The target is a bacterial protein-tyrosine-phosphatase.

Target sequence: MEKIERRMKIVFVCTGNTCRSPMAEIVFKKLLAEKLGCHIHELPDKGFEILSGGLAAYDGMAASPNATIVVQKLGVSLEDHQSRYVDVDLIKHSDAVLVMTKNHLDIFQDRFHDQHLPVHMLSFSGSDISDPFGGDEKVYSQCLSEIQENLRHLVFKILS

Starting nanobody, numbered sequentially along the chain: QVQLQESGGGLVQAGGSLRLSCAASGTTLRFRNTGWYRQAPGKEREFVATIGFLGHLNYADSVKGRFTISRDNAKNTVYLQMNSLKPEDTAVYYCAVRVSGGGSREYWGQGTQVTVSS

A model of the two together, with the target as the first chain:
Amino acid sequence: MEKIERRMKIVFVCTGNTCRSPMAEIVFKKLLAEKLGCHIHELPDKGFEILSGGLAAYDGMAASPNATIVVQKLGVSLEDHQSRYVDVDLIKHSDAVLVMTKNHLDIFQDRFHDQHLPVHMLSFSGSDISDPFGGDEKVYSQCLSEIQENLRHLVFKILS
Amino acid sequence: QVQLQESGGGLVQAGGSLRLSCAASGTTLRFRNTGWYRQAPGKEREFVATIGFLGHLNYADSVKGRFTISRDNAKNTVYLQMNSLKPEDTAVYYCAVRVSGGGSREYWGQGTQVTVSS
């Protein structure tokens, strides 16, 4: 694996950066690290910059407890997650910005069209990723399952 | 070892068409965001169009509806189809690949001249 061929920046975006985009970020890191045969903390050295943010986030908020619980079943942790507002510094030079819903896509395009960034819905089918906010652990697990299926396709597209 | 080679430029009358090609070696364009930029004499280089590795297309307002970017993965080549050309489209056109992840790295071709006569 050559550094130049595998350098990529991916940013996952939702509303608050406490539910969907933190889950997408950490699960994507897990899946990518598994395929590369490395640990998540080694991804930056291998040229991968994987971040998340929220279109209406306050900086420094923890991930939802239910988001943390459901990803922990996959062997990863969101306990150190701090939410981040989506600004130009977060998204500049991204190879892809992945949003959770059509509404996120519209807001992002309206706000950042002058940055000429490649923004897409995470769902390859074009469906919204369901919002688990206010739901119980089962609702979060269903949301995570939607996210995982699309992330497996994304990892495949990046590494194959 | 990444090399980008533009071709397809030339002299064309206003209203005409040209298709530019950007052939790559040393990298696989299927996995990269690739763009076209242009620079007229005495002006700064400006964005024209991009195609993302997931298929997202973006165009400068000045070319939207007239230019189309596309990619042929089998030929490792990105194209810019330019229709309804105007004298103000006269410039050297460059293709570029940007690689992110811990820092930006850009690779540029040598450029191809497009001249649109009135």

All structures and effects described here come from computation, not from experimental measurement.

## Design 1

Problem: How does S100V, in CDR3 of the starting nanobody, affect predicted binding?

Solution: Predicted binding is weaker. Neither version can be placed reliably on the target, so contacts cannot explain the difference. The starting sequence remains the parent, the design on which the next substitutions are made.

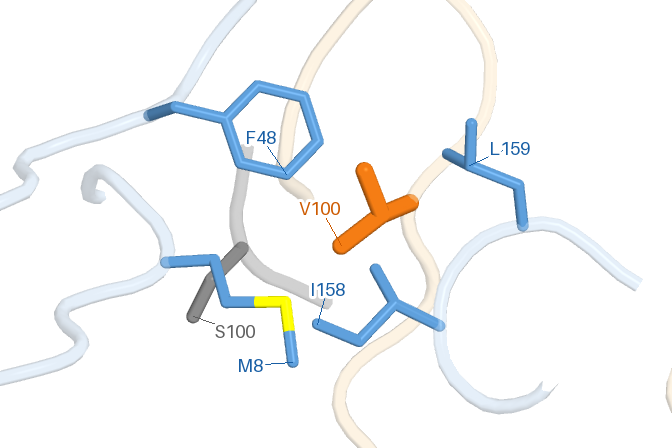
S100V near target M8, F48, I158 and L159, with the old binder overlaid on the new pose, the old side chain gray, the new one orange and target residues blue. In every panel, a dashed line is a polar contact in that particular model; a bond that most other predictions lack is treated as absent in the text.

## Design 2

Problem: What follows from H56Y+N58A in CDR2?

Solution: Predicted binding is much stronger, and this becomes the parent. The nanobody now adopts a defined pose, with Y56 lying against target H116, L117 and P118 and hydrogen-bonding to the L117 backbone. A58 makes no lasting contact. Tyrosine's broad ring plausibly suits this loop, though the substitutions are not separated here.

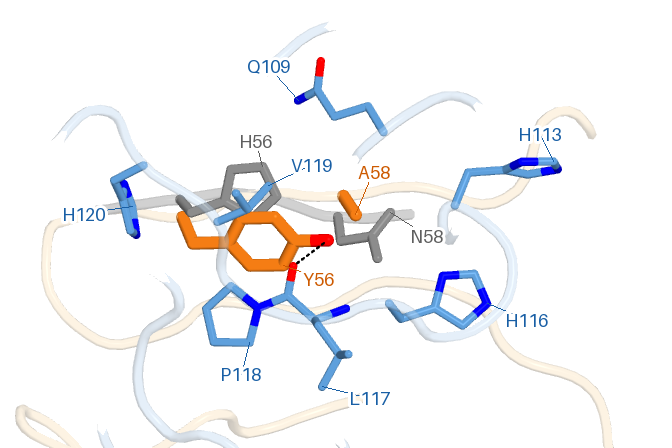
H56Y+N58A beside target H116, L117, P118 and H120.

## Design 3

Problem: What does S100G+G102P do in CDR3?

Solution: Predicted binding is improved, and both substitutions are kept. S100 only grazed the target, whereas G100 forms a backbone hydrogen bond to target D95. P102, replacing a glycine with no stable contact, rests against target E49 and bonds through its backbone to target R7. Flexible glycine and rigid proline may together shape the loop for these bonds.

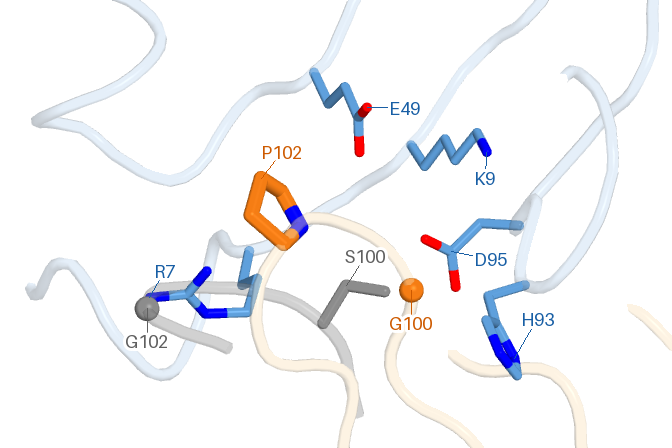
S100G+G102P with target R7, K9, E49, H93 and D95.

## Design 4

Problem: How does G100V in CDR3 compare with the parent?

Solution: Predicted binding is much weaker, so G100 stays. Valine reaches target M8, K9 and H93, but the backbone bonds from position 100 to target D95 and from P102 to target R7 disappear. A branched side chain probably disturbs the loop's fit at a cost its new contacts cannot repay.

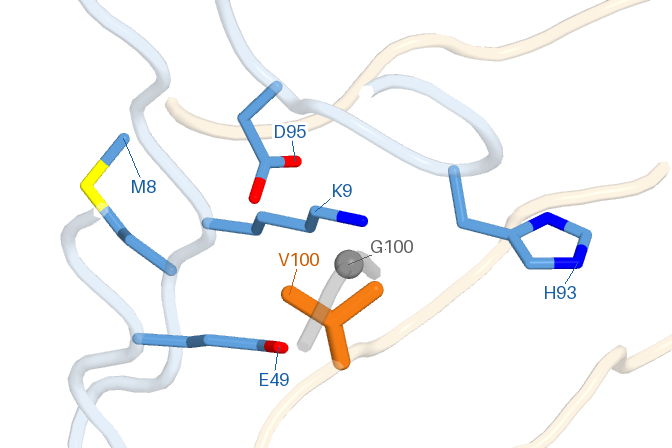
G100V among target M8, K9, H93 and D95.

## Design 5

Problem: What is the effect of F31N in CDR1?

Solution: It greatly reduces predicted binding and is dropped. F31 lies against target S160, while with asparagine the nanobody no longer has a reliable pose. This suggests that the position needs a hydrophobic side chain.

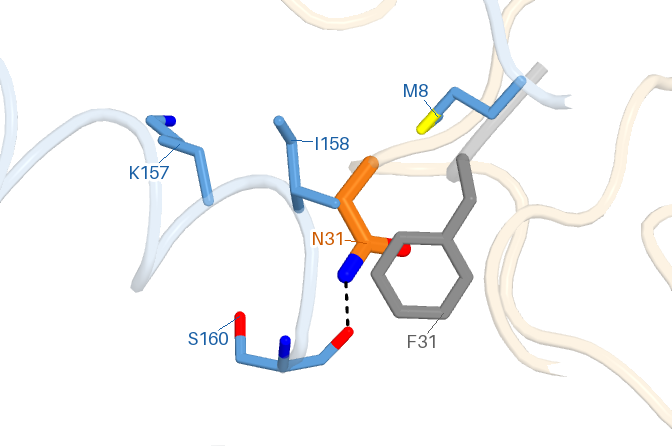
F31N near target M8, K157, I158 and S160.

## Design 6

Problem: Does T28I in CDR1 alter predicted binding?

Solution: Predicted binding is stronger, giving a new parent. T28 had no persistent partner, but I28 meets target I4 in a hydrophobic pairing. Binder R30, N33 and F53 also gain hydrogen bonds to the target's K157 backbone, H116 backbone and H120, respectively, while some contacts with target D95 and S160 go. The benefit may lie partly in this wider adjustment.

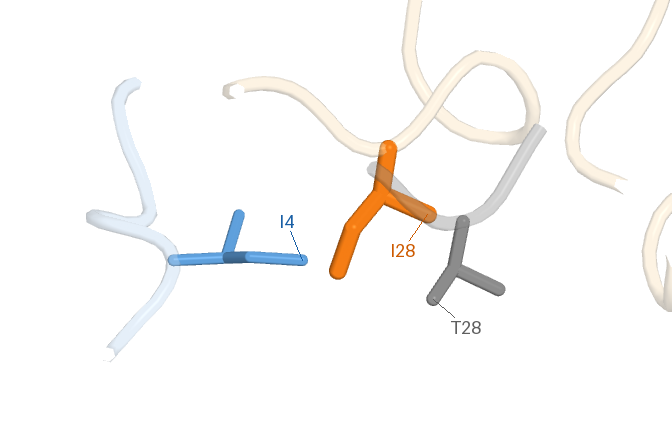
T28I next to target I4.

## Design 7

Problem: How does F53M in CDR2 fare?

Solution: Predicted binding is essentially unchanged, and F53 is retained. Phenylalanine touches target M8, K157 and I158 and makes a backbone hydrogen bond to target H120. Methionine contacts just target D95 and I158. The shorter reach of its contacts does not explain the tie, but another hydrophobic residue is evidently tolerated.

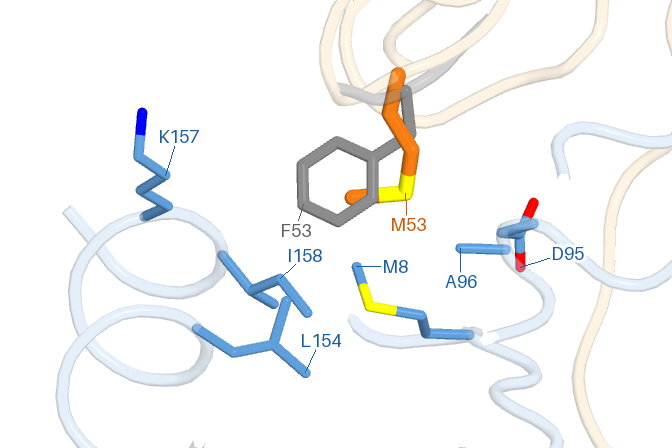
F53M with target M8, D95, K157 and I158.

## Design 8

Problem: What happens with F31L in CDR1?

Solution: Predicted binding improves, and L31 is carried forward. In the parent, F31 now touches target M8 and I158. Leucine keeps only M8, while binder V99 gains contact with target E5. Taken with F31N, this suggests that hydrophobic character matters here and that a smaller, nonaromatic side chain fits better.

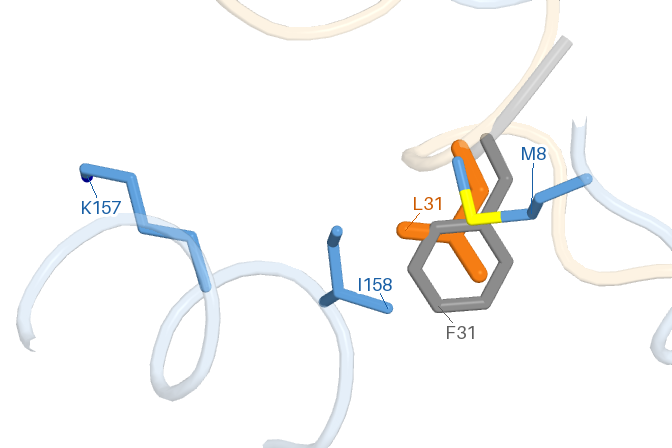
F31L beside target M8, K157 and I158.

## Design 9

Problem: What results from combining substitutions in CDR1 and CDR3, R32G+P102L?

Solution: Predicted binding is far weaker, and the parent stands. R32 forms a salt bridge with target D95 and hydrogen bonds to the backbone of target E5 and R7, all lost with glycine. L102 preserves proline's bond to target R7 and contacts with P44 and E49, but loses G47 and F48. Removing arginine looks the likelier cause, although either substitution could contribute.

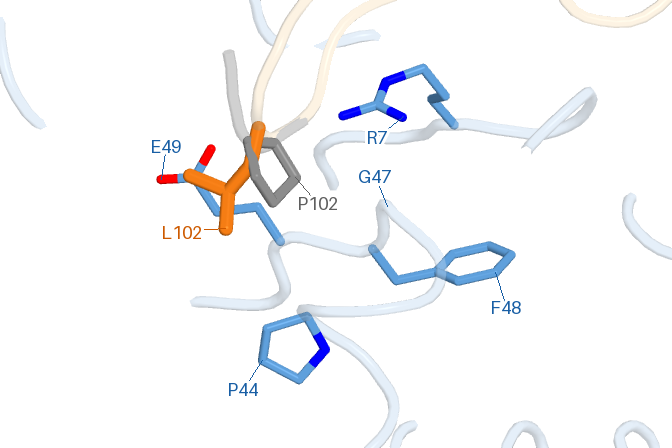
P102L with target R7, P44, G47, F48 and E49.

## Design 10

Problem: How does predicted binding respond to R30Y in CDR1?

Solution: It is reduced, so R30 remains. Arginine hydrogen-bonds to the backbone of K157 and S160 at the target's C-terminal end, whereas tyrosine merely brushes K157. A long, flexible hydrogen-bond donor seems better able to reach these groups than a rigid ring.

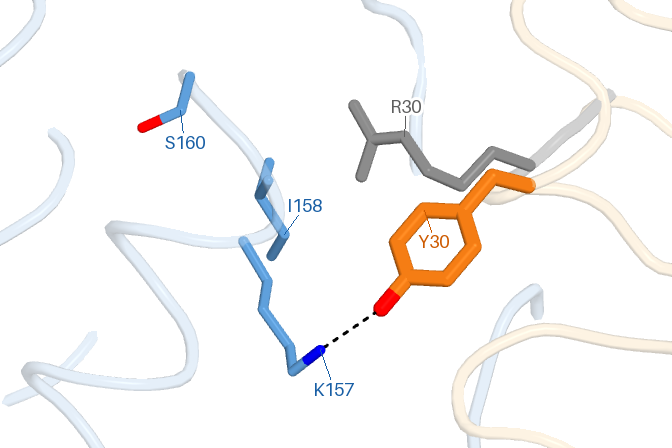
R30Y near target K157, I158 and S160.

## Design 11

Problem: What does the CDR2 reversion Y56H do?

Solution: Predicted binding is weaker, and Y56 is kept. Histidine still bonds to the target's L117 backbone and touches P118, and it adds H120, but it gives up tyrosine's close fit against H116 and L117. With A58 unchanged, this shows that tyrosine itself contributes, probably by covering more of the loop.

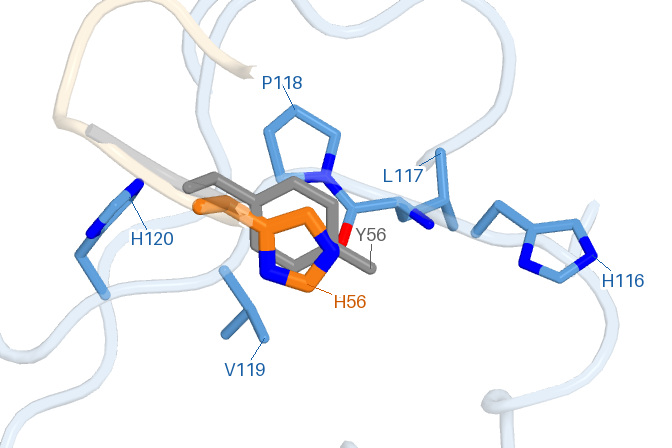
Y56H alongside target H116, L117, P118 and H120.

## Design 12

Problem: Where does F53W+L54Q in CDR2 leave predicted binding?

Solution: Predicted binding is reduced, and neither substitution is adopted. W53 retains target A96, H120 and L154 but loses M8, K157 and I158. L54 lay against target H120, F124 and K157, whereas Q54 touches only H120. Tryptophan's bulk, glutamine's polarity or both may spoil the fit on this largely nonpolar patch.

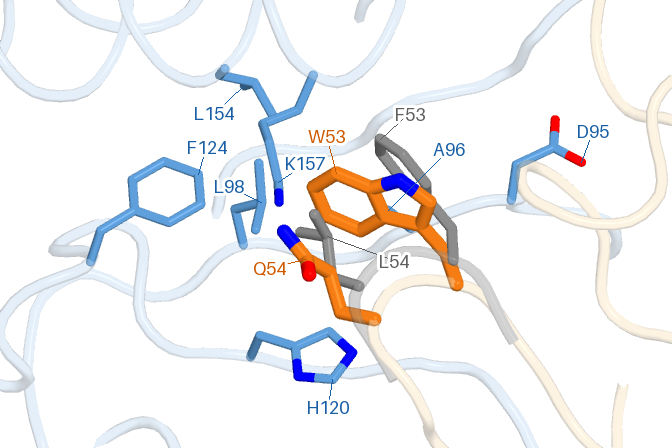
F53W+L54Q with target A96, H120, F124, L154 and K157.

## Design 13

Problem: What is the outcome of I28K in CDR1?

Solution: Predicted binding stays about the same, so the parent keeps I28. Lysine trades the hydrophobic contact with target I4 for a hydrogen bond to the target's S160 backbone. Either interaction appears to serve, whereas the original threonine provided neither.

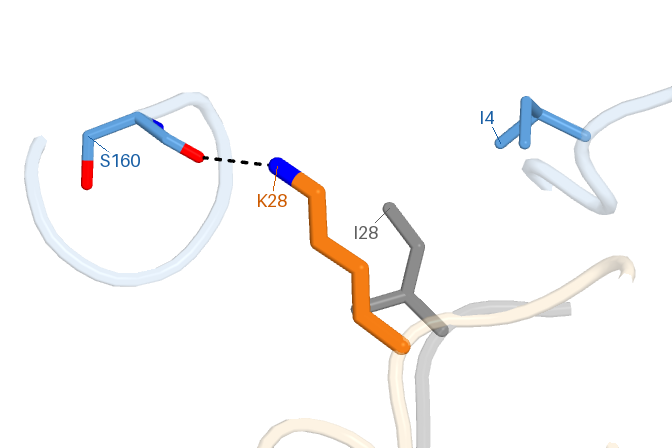
I28K with target I4 and S160.

## Design 14

Problem: How does T27N+L54Y, spanning CDR1 and CDR2, compare with the parent?

Solution: This pair weakens predicted binding and is set aside. N27 loses threonine's faint contact with target I4 and E5. Y54 leaves target F124 but adds L98, L122, H153 and L154, with hydrogen bonds to H120 and L122. Meanwhile, binder G26 and F53 lose their backbone bonds to target E5 and H120. These losses may outweigh the gains, but neither substitution can be blamed alone.

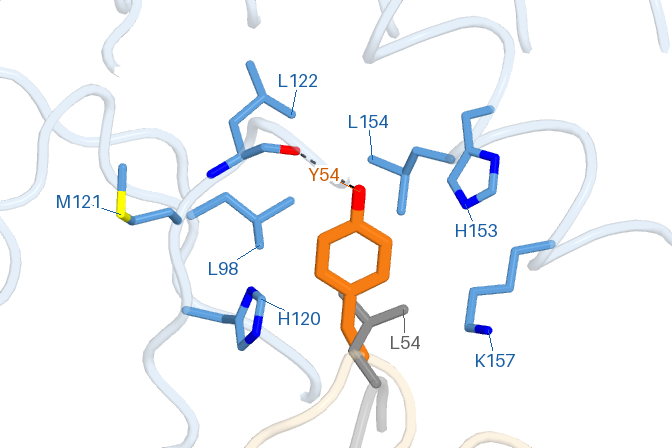
L54Y among target L98, H120, L122, H153, L154 and K157.

## Design 15

Problem: What does R32M do in CDR1?

Solution: Predicted binding is much weaker, and R32 stays. Methionine only skims target E5, replacing neither the salt bridge to D95 nor the bonds to the E5 and R7 backbone. Neighboring R30 and L31 also lose contacts. Since methionine is long but uncharged, arginine's charged, hydrogen-bonding tip is probably what counts, consistent with R32G+P102L.

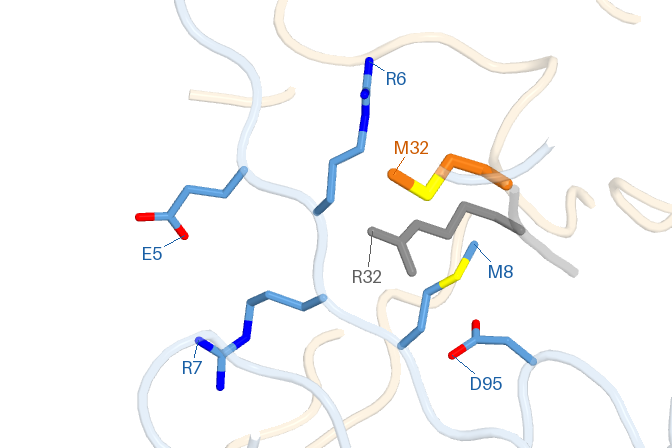
R32M near target E5, R7 and D95.

## Design 16

Problem: What is the effect of R98V in CDR3?

Solution: Predicted binding is stronger, and this becomes the parent. R98 made only marginal contact with target D95. Valine sits against target H93, to which binder S104 now hydrogen-bonds. Binder V99 loses target E5, but binder R105 no longer lies close to the like-charged target R7. A snugger fit and less repulsion may both help.

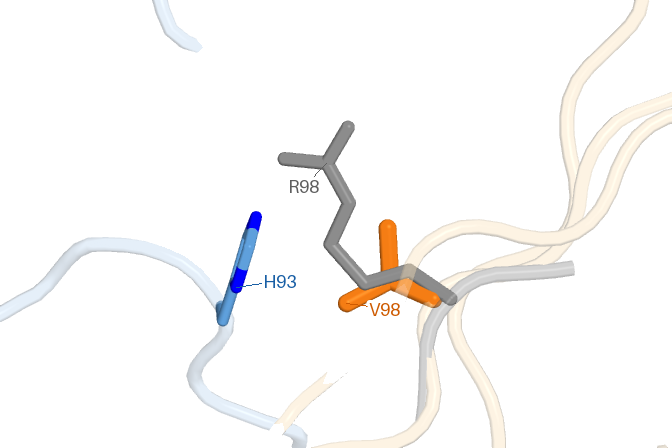
R98V beside target H93.

## Design 17

Problem: What follows from N33P+G100Q in CDR1 and CDR3?

Solution: Predicted binding is sharply reduced, so the parent is retained. P33 keeps target P118 and adds D95, but cannot supply asparagine's hydrogen bond to the H116 backbone. Q100 contacts target M8, K9 and H93, bonding to the H93 backbone, yet loses glycine's bond to D95. This resembles G100V, though proline may share responsibility.

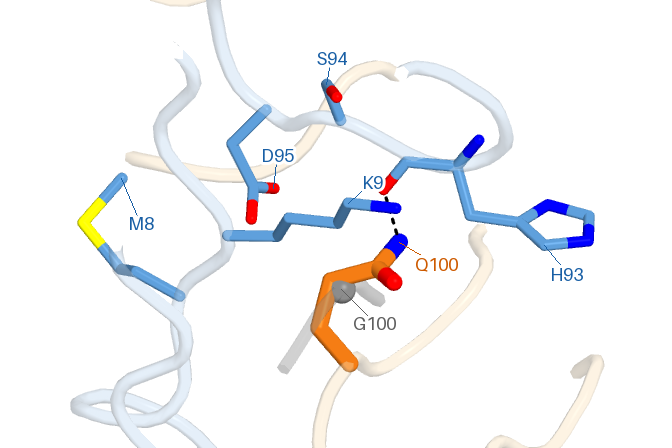
G100Q among target M8, K9, H93 and D95.

## What the predictions favor

Design 16 is the best overall, carrying T28I+F31L+H56Y+N58A+R98V+S100G+G102P. It has a confidently modelled interface and much stronger predicted binding than the start.

Final sequence: QVQLQESGGGLVQAGGSLRLSCAASGTILRLRNTGWYRQAPGKEREFVATIGFLGYLAYADSVKGRFTISRDNAKNTVYLQMNSLKPEDTAVYYCAVVVGGPGSREYWGQGTQVTVSS

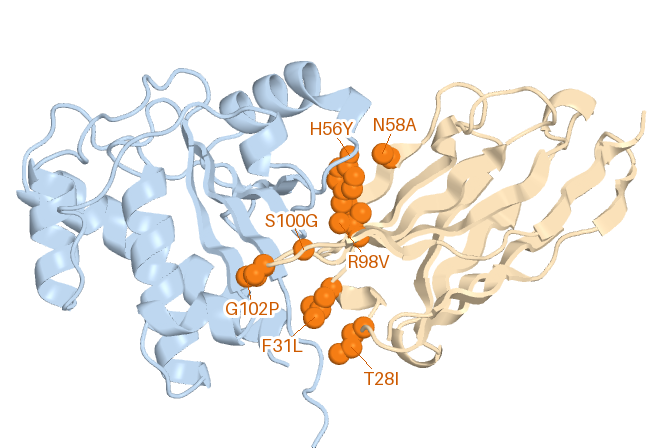
The final complex, with the target pale blue, the binder pale orange and side chains that differ from the start as orange spheres.

In CDR1, the predictions favor R32 for target D95 and the R7 backbone, R30 for the backbone of target K157 and S160, and leucine at 31 against target M8. N33 bonds to the target's H116 backbone, though it was never varied alone. Position 28 accepts isoleucine or lysine.

In CDR2, they favor Y56 along target H116 to P118, with framework F47 also touching H116. Position 53 takes phenylalanine or methionine near target I158, and L54, changed only in pairs, covers target H120, F124 and K157.

In CDR3, they favor G100 and P102, whose backbones bond to target D95 and R7, and compact V98 against target H93, which binder S104 and E106 also hydrogen-bond.

The changes to avoid are removing either CDR1 arginine, putting polar asparagine at 31, returning to histidine at 56 and adding bulk at 100. Extra contacts tend not to improve predicted binding when existing backbone hydrogen bonds are lost in exchange.